Client: The target is a PilZ domain-containing protein from Acidobacteriota, possibly just one domain of it. The site mixes acidic and basic side chains with hydrophobic patches, so how does an antibody Fv cover the greasy parts while satisfying the charges?

Target: MEEPSVQNRRHPRYLADLEVIIYRQEDAIRAHIAQISRGGCLIFPPLPDPAASQLKMSFRLGEDLPYTNCKGEVAYSINDRGTGVVFTEISRYNQDLITDYFERRLAAQKQPGA

Starting Fv: VH: QVQLQQSGAELVRPGTSVKISCKASGYSLDLLVIGWVKQRPGHGLEWIGDIAPGFNETNYNEKFKGKATLTADTSSSTAYMQLSSLTSEDSAVYFCATRRDNTAYWGQGTTLTVSS VL: DIQMTQSSSSFSVSLGDRTTITCKASEDIKPYLAWFQQKPGNAPRLLISGRSTLHTGVPSRFSGSGSGKDYTLSITSLQTEDVATYYCQQRNTRPLTFGGGTKLEIK

Folding the sequences together gives this model.
């Protein structure tokens, strides 16, 4: 698992396995977030036909947590890497929730037996 | 499996307003985008607009701005379309629809007749 | 607005024959085209989306093709239940415009 402190000078990236709902051209499709930061996410497998630049997204960090609704733009889509998305409209609160959630999980993984 | 149930047929007089409902079940309305479509006899299909309640967004075909107003009530899982200042040209069947995972779900249609 | 043109308003076709229905967009709509089937008294039914993907429950005799501005819906081995009106819809840019429809009739 990639530690965010190693990569976190501005926007640490966390390994994730989150279901995300992608709304584009009024079609809502299910996809998976493989990496996430407060500034964006990586979707893998890549989205089909990523021609539209702006996406609406709904995901939740845990099953008991509310959905985060945000918007992003496709920065790239490469078959063997996935679709990279930069968040363009996401509340500061939801950005802080991403950081807090994954930092707590990383801290828990470093304290086995707790 | 999403199901959309629309309100029943309406017979109304010109100059009045009507509100058509579209109740969603099987999925949270907050996670849907509800589109509205008009079909006049012999005229095919026209897209009126859509509403994304989870994003507090509504989009209108310019042709229907001022005519149609789209709202949603997530507590009752119901989307609404209000049509105002009705004329005989508003007589049509109106559908709500949503798409999810390459599947389309349509309401059964609501027939509106505007008669003097 | 992107105009969608279905040049034929109706076709007469024999049972068992192959037929195609065409749809032309006024602008490049990329793969964001859908085909709908509608029978009288019913809501439209989605047949094909984007990359020629059949929706669940749609018979394999239906297929879609095209790119850019020009798209086709093909029906092989036409059956009686395929008598309907067929609409294309572009979903690239709002307003999400429909073609005028093509009614399929039996000879």
């Amino acid at each position: 698992m990639e530690e965010p402190s190693v990569q976190n000078r501005r926007h640490p990236r966390y390994l994730a396995d989150l279901e995300v709902i992608i709304y584009r051209q009024e079609d809502a499709i299910r996809a998976h977030i493989a990496q996430i930061s407060r500034g964006g996410c990586l979707i893998f497998p890549p989205l089909p036909d990523p021609a539209a630049s702006q996406l609406k997204m709904s995901f939740r960090l845990g099953e008991d947590l509310p959905y985060t609704n945000c918007k992003g733009e496709v920065a790239y889509s490469i078959n063997d890497r996935g679709t990279g998305v930069v968040f363009t409209e996401i509340s500061r609160y939801n950005q802080d929730l991403i950081t807090d959630y994954f930092e707590r999980r990383l801290a828990a993984q470093k304290q086995p037996g707790a | 499996q999403v199901q959309l149930q629309q309100s029943g047929a309406e017979l109304v007089r010109p100059g009045t307003s009507v509100k058509i409902s579209c109740k969603a079940s099987g999925y949270s309305l907050d996670l849907l985008v509800i589109g509205w479509v008009k079909q006049r006899p012999g005229h095919g299909l026209e897209w009126i607009g859509d509403i994304a309640p989870g994003f507090n967004e509504t989009n209108y075909n310019e042709k229907f701005k001022g005519k149609a107003t789209l709202t949603a009530d997530t507590s009752s899982s119901t989307a609404y379309m209000q049509l105002s200042s009705l004329t005989s040209e508003d007589s049509a069947v109106y559908f709500c629809a949503t798409r999810r995972d390459n599947t389309a779900y349509w309401g059964q249609g609501t027939t509106l007749t505007v008669s003097s | 607005d992107i105009q969608m043109t279905q040049s034929s308003s109706s076709f007469s076709v024999s049972l068992g024959d192959r037929t195609t229905i065409t749809c032309k967009a006024s602008e490049d709509i990329k793969p964001y085209l859908a085909w709908f089937q509608q029978k009288p008294g019913n809501a439209p039914r989605l047949l094909i989306s984007g990359r020629s993907t059949l929706h669940t429950g749609v018979p394999s005799r239906f297929s879609g093709s095209g790119s850019g501005k020009d798209y086709t819906l093909s029906i092989t081995s036409l059956q009686t239940e395929d008598v309907a009106t067929y609409y294309c819809q572009q979903r690239n840019t709002r307003p999400l415009t429909f073609g005028g429809g093509t009614k399929l009739e039996i000879k």

Consultant: That depends on where each side chain sits. All structures and binding effects here are computed, not measured. HC and LC mark the binder's heavy and light chains, each numbered sequentially.

Client: LC R94, in CDR-L3, forms a salt bridge with target E26 but lies near the like-charged target K56. Does predicted binding rise after LC R94Q?

Consultant: No, it falls. Glutamine hydrogen-bonds to E26, but a neutral amide probably cannot replace the attraction of a positive charge.

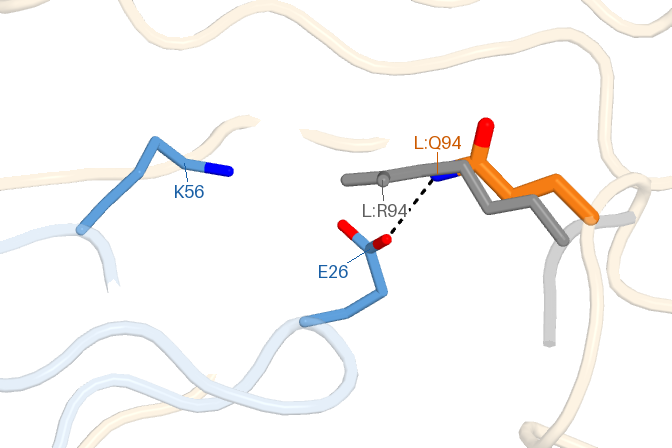
LC R94Q near target E26 and K56, with the old side chain gray, the new one orange and target residues blue. Throughout, dashed lines are the polar contacts of just the one model drawn; the description keeps to bonds found in a majority of the models.

Client: HC F55, in CDR-H2, rests against target Y23, K56, M57, N69 and C70. How does HC F55T look for binding?

Consultant: Poor; predicted binding deteriorates sharply, and no reliable pose emerges. Small, polar threonine probably cannot cover the strand surface that the ring spans.

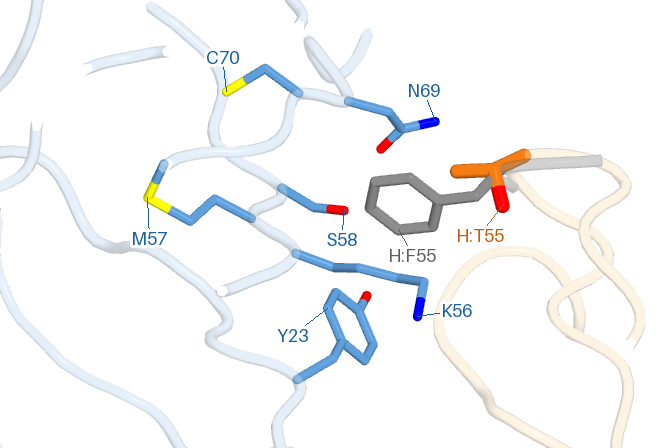
HC F55T overlaid on the earlier pose, with target Y23, K56, M57, N69 and C70.

Client: Take that same phenylalanine and LC R91, which only grazes target Q25, E26 and D27. Does HC F55Y+LC R91K tend to improve or spoil binding?

Consultant: It is predicted to spoil it badly, leaving the placement uncertain. The added hydroxyl may fit poorly, but either substitution could be responsible.

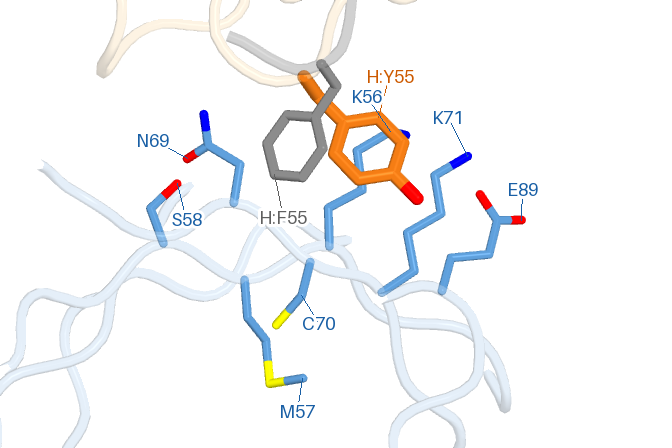
HC F55Y overlaid on the earlier pose, with target K56, M57, N69, C70 and K71.

Client: HC E57 forms salt bridges with target K56 and K71, while LC Y32 leans on target Q25 and hydrogen-bonds to the target's D49 backbone. Briefly: HC E57P+LC Y32S and binding?

Consultant: The pair greatly impairs predicted binding, with no dependable pose. Proline removes a charge and constrains the backbone, and serine lacks tyrosine's reach. Either could matter.

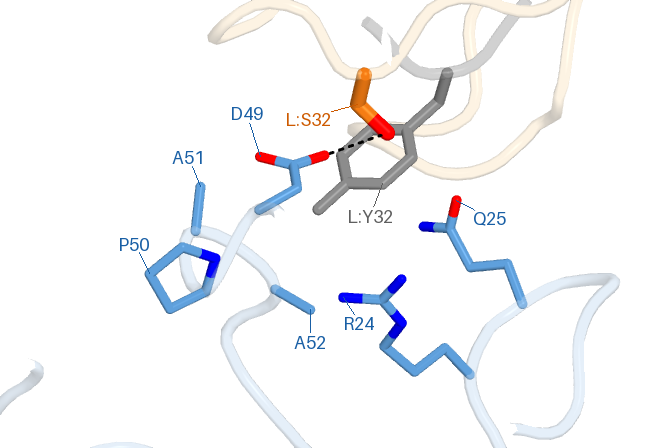
LC Y32S near target R24, Q25 and D49.

Client: LC R51, in CDR-L2, has no lasting target contact, unlike HC F55 on its strand patch. Is it correct that HC F55Y+LC R51G outperforms the best design so far?

Consultant: Incorrect; it is predicted to underperform by far, without a settled pose. Tyrosine now appears in two badly faring pairs, which casts suspicion on it without isolating it.

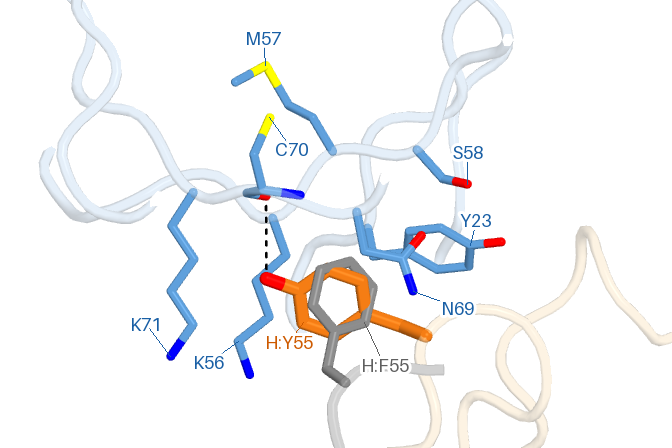
HC F55Y near target Y23, K56, M57, N69 and C70.

Client: HC L31, in CDR-H1, touches target I21 and Y67, with a backbone hydrogen bond to target Y23. Is the binder worse after HC L31Y?

Consultant: Yes, it is expected to bind far worse, and its position becomes unclear. The patch is hydrophobic, but a rigid ring may be too bulky for it.

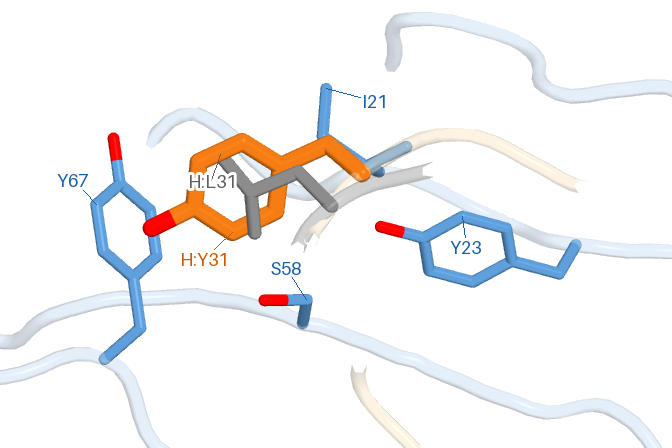
HC L31Y near target I21, Y23 and Y67.

Client: HC E57 pairs with the two target lysines, and LC R91 brushes the target's Q25 to D27 stretch. Does binding rise after HC E57Q+LC R91N?

Consultant: No, it falls steeply in the prediction, with no trustworthy pose. Glutamine keeps glutamate's shape without its charge, so lost salt bridges are a plausible cause, though LC R91N also removes a charge.

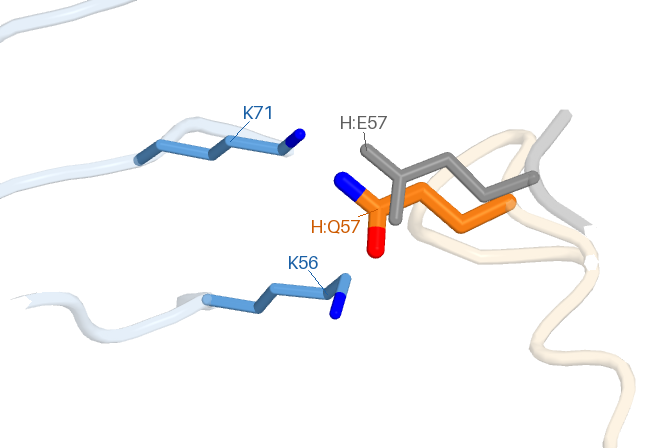
HC E57Q overlaid on the earlier pose, with target K56 and K71.

Client: Back to LC R94 and its salt bridge with target E26. How does LC R94N look?

Consultant: Poor; modelled binding deteriorates. Asparagine holds no steady contact. Like glutamine it is neutral, which suggests that charge matters here.

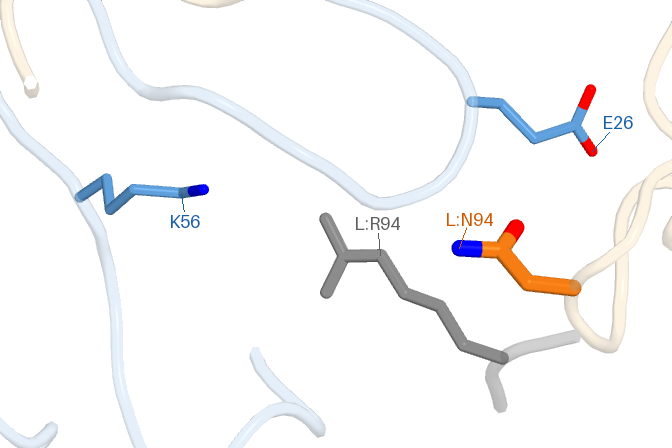
LC R94N near target E26 and K56.

Client: HC F55 lies across the patch around target Y23 and M57. Does HC F55I tend to improve or spoil binding?

Consultant: It is predicted to spoil it severely, and no convincing pose remains. Isoleucine is hydrophobic too, so the patch seems to need phenylalanine's broad, flat shape.

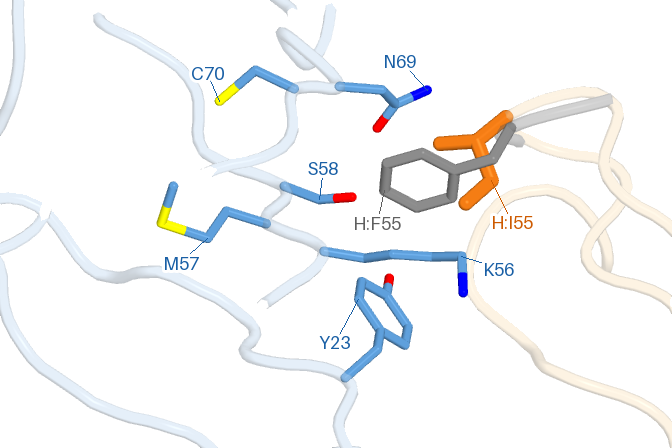
HC F55I overlaid on the earlier pose, with target Y23, K56, M57, N69 and C70.

Client: HC L31 sits against target I21 and Y67. Briefly: HC L31W and binding?

Consultant: It strongly impairs computed binding, leaving the pose unresolved. As with tyrosine, a large ring probably crowds the space that leucine fits.

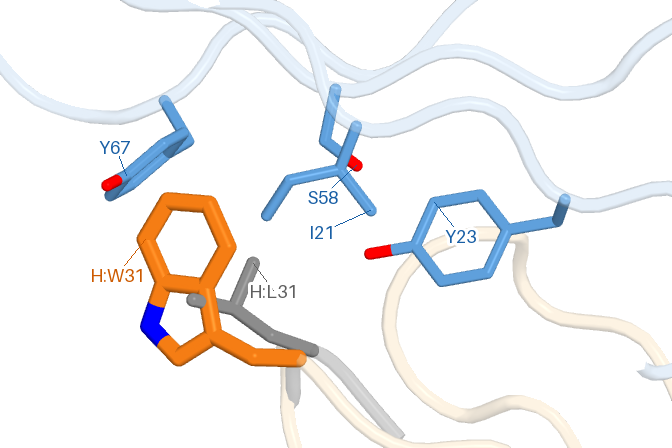
HC L31W overlaid on the earlier pose, with target I21, Y23 and Y67.

Client: LC R94 has target E26 as a partner and target K56 as a like-charged neighbor. Is it correct that LC R94K outperforms the best design so far?

Consultant: Correct; it is predicted to outperform it, and is carried forward. Lysine makes no steady contact, so the contacts do not explain the gain. Retaining a positive charge near E26 may be what separates it from the amides.

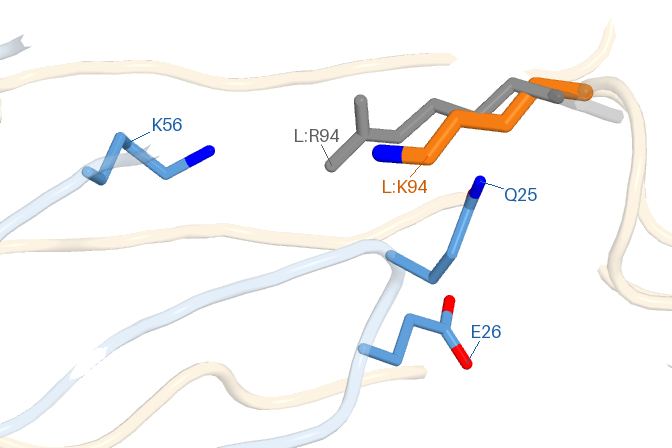
LC R94K near target Q25, E26 and K56.

Client: HC A52, in CDR-H2, has no stable contact with the target. Is the binder worse after HC A52L?

Consultant: No, it is predicted to bind better, so the leucine stays. It reaches target Y23, plausibly filling a gap beside the ring. HC V33 gains contact with target E26 and HC F55 with target K71, although HC L31 loses target I21 and its backbone bond to Y23.

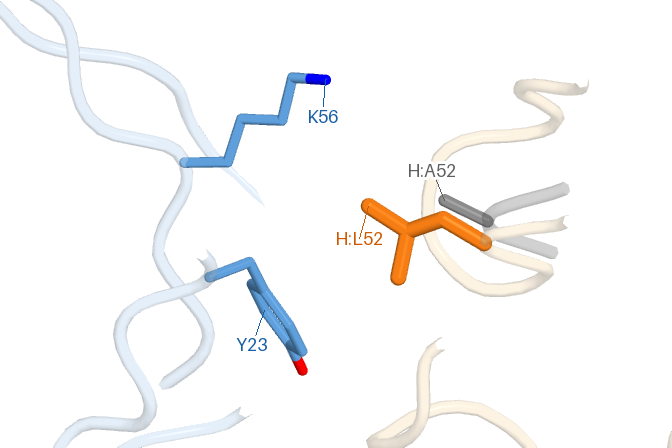
HC A52L near target Y23 and K56.

Client: HC L31 now rests only on target Y67. Does binding rise after HC L31S?

Consultant: No, predicted binding falls a long way. Serine still touches Y67 and restores the backbone bond to Y23, but HC V33, W47 and D50 lose their contacts with target E26. Given the aromatic variants, this position seems to need a medium-sized hydrophobic side chain.

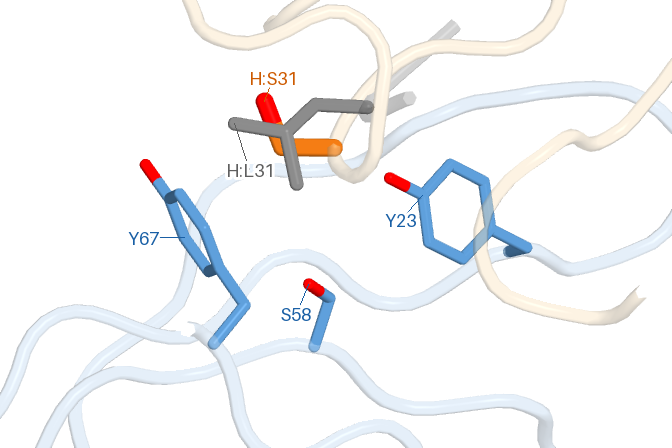
HC L31S near target Y23, S58 and Y67.

Client: HC D50 presses against target E26, acid beside acid. How does HC D50Y look?

Consultant: Unremarkable, with predicted binding about unchanged, so aspartate stays. Tyrosine removes the like-charge pairing and lies against target Q25 and E26, while HC L31 regains target I21. The contacts do not explain why this brings no gain.

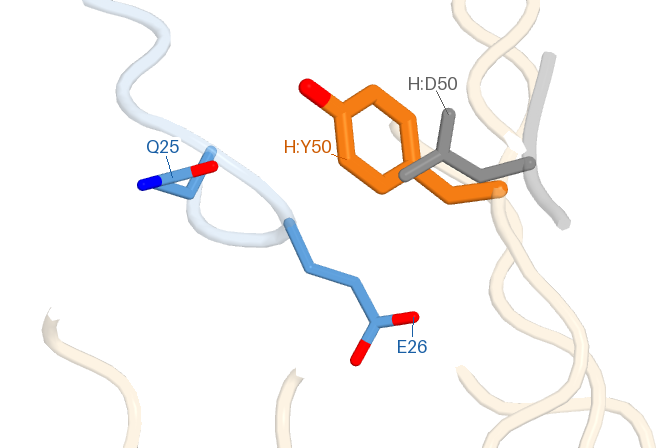
HC D50Y near target Q25 and E26.

Client: HC D101, in CDR-H3, hydrogen-bonds to the backbone of target A28 and R30 and forms a salt bridge with R30. LC L96 touches target Q25 and E26. Does HC D101P+LC L96Y tend to improve or spoil binding?

Consultant: It is expected to spoil it considerably. Proline contacts target A28, I29 and R30 without those polar bonds, and tyrosine bonds to the Q25 backbone. HC R99 also loses its backbone bond to A28, and HC L52 leaves target Y23. With no backbone NH or charge, proline is a likely culprit, but the tyrosine may contribute.

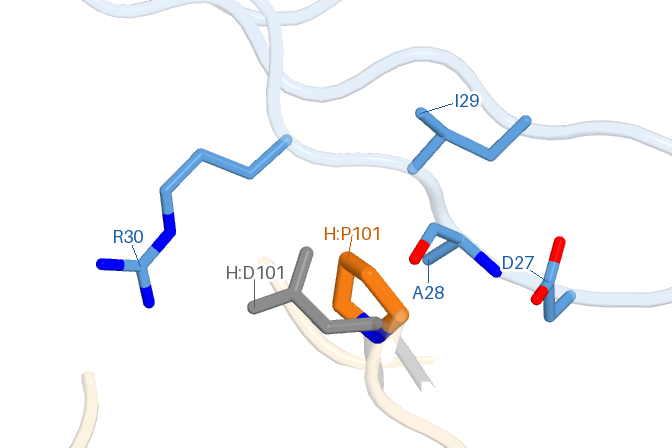
HC D101P near target D27, A28, I29 and R30.

Client: HC T98 scarcely reaches target E26. Briefly: HC T98R and binding?

Consultant: It markedly impairs modelled binding. Arginine finds no steady partner, and although HC R99 gains contact with E26, HC V33, W47 and D50 lose theirs. Its bulk probably disturbs the arrangement around that glutamate.

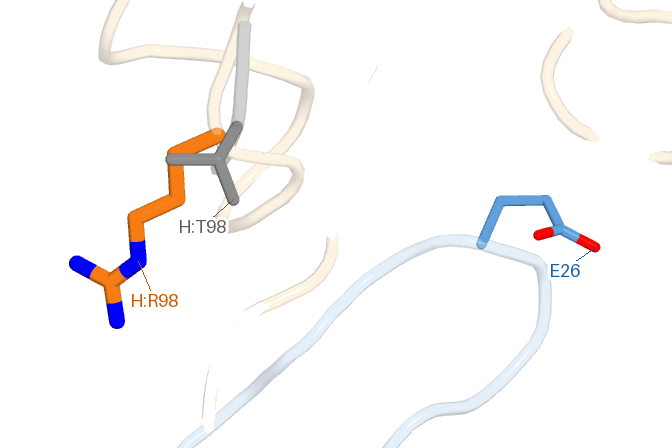
HC T98R near target E26.

Client: HC G54 makes a backbone hydrogen bond to target N69, and HC N102 has no persistent contact. Is it correct that HC G54A+HC N102G outperforms the best design so far?

Consultant: Correct; it outperforms it in the prediction, and both substitutions are kept. Alanine preserves the N69 bond, while HC G102 and D101 gain backbone hydrogen bonds to target D27. Salt bridges from HC E57 to target K71 and from LC R91 to D27 are lost. Glycine may let CDR-H3 settle closer to the strand, though this pair alone cannot assign credit.

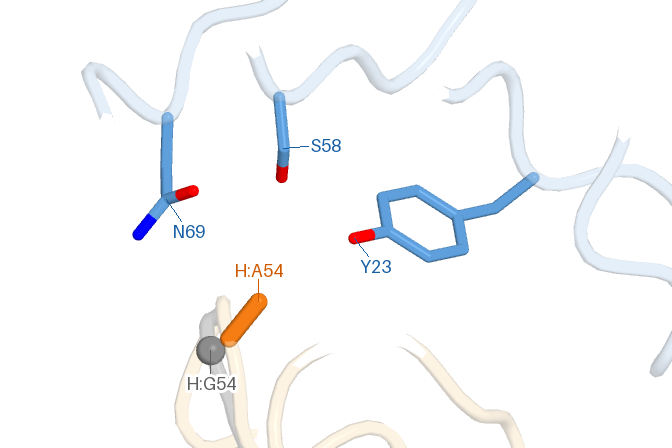
HC G54A near target Y23, S58 and N69.

Client: HC A54 holds that backbone bond to target N69. Is the binder worse after HC A54G?

Consultant: No, it is predicted to bind about the same, and alanine stays. The N69 bond persists, HC E57 regains target K71, and LC Y32 loses a hydrogen bond to target D49. The methyl seems dispensable, pointing to HC N102G as the source of the preceding gain.

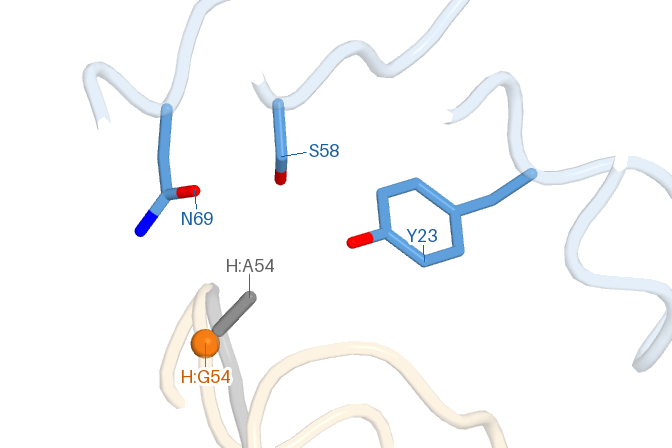
HC A54G near target Y23, S58 and N69.

Client: Which design is best overall?

Consultant: The one carrying HC A52L+HC G54A+HC N102G+LC R94K. It is predicted to bind far better than the starting Fv, with a confidently modelled interface.

Final Fv: VH: QVQLQQSGAELVRPGTSVKISCKASGYSLDLLVIGWVKQRPGHGLEWIGDILPAFNETNYNEKFKGKATLTADTSSSTAYMQLSSLTSEDSAVYFCATRRDGTAYWGQGTTLTVSS VL: DIQMTQSSSSFSVSLGDRTTITCKASEDIKPYLAWFQQKPGNAPRLLISGRSTLHTGVPSRFSGSGSGKDYTLSITSLQTEDVATYYCQQRNTKPLTFGGGTKLEIK

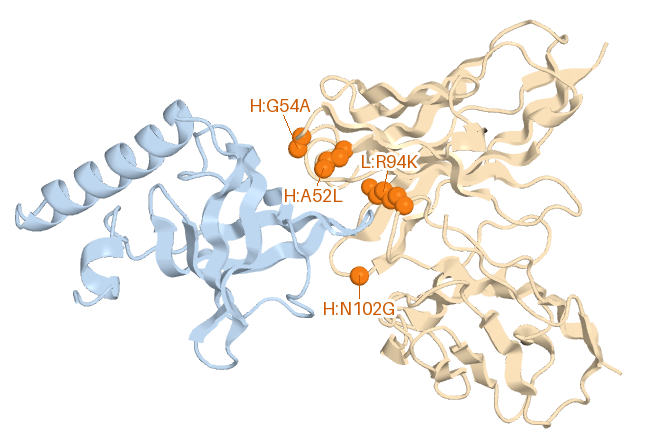
The final complex, with the target pale blue, the binder pale orange and side chains that differ from the start as orange spheres.

Client: What does this target want from a binder?

Consultant: The predictions favor closely fitted hydrophobic side chains: phenylalanine at HC 55 across the target's Y23, M57 and C70 patch, leucine at HC 52 against Y23, and leucine at HC 31 against Y67. HC 54 accepts glycine or alanine.

Along the target strand from D27 to R30, they favor backbone hydrogen bonds from CDR-H3, with glycine at HC 102 and salt bridges from HC R99 to D27 and HC D101 to R30. Lysine is preferred at LC 94, where it touches target Q25 in the final model. Glutamate at HC 57, facing target K56, looks worth keeping, although it and HC D101 change only in paired variants.

They disfavor smaller side chains at HC 55 and probably tyrosine there, large rings or serine at HC 31, neutral amides at LC 94, arginine at HC 98, and probably proline at HC 101. Changes that strip the contacts around target E26 also look best avoided.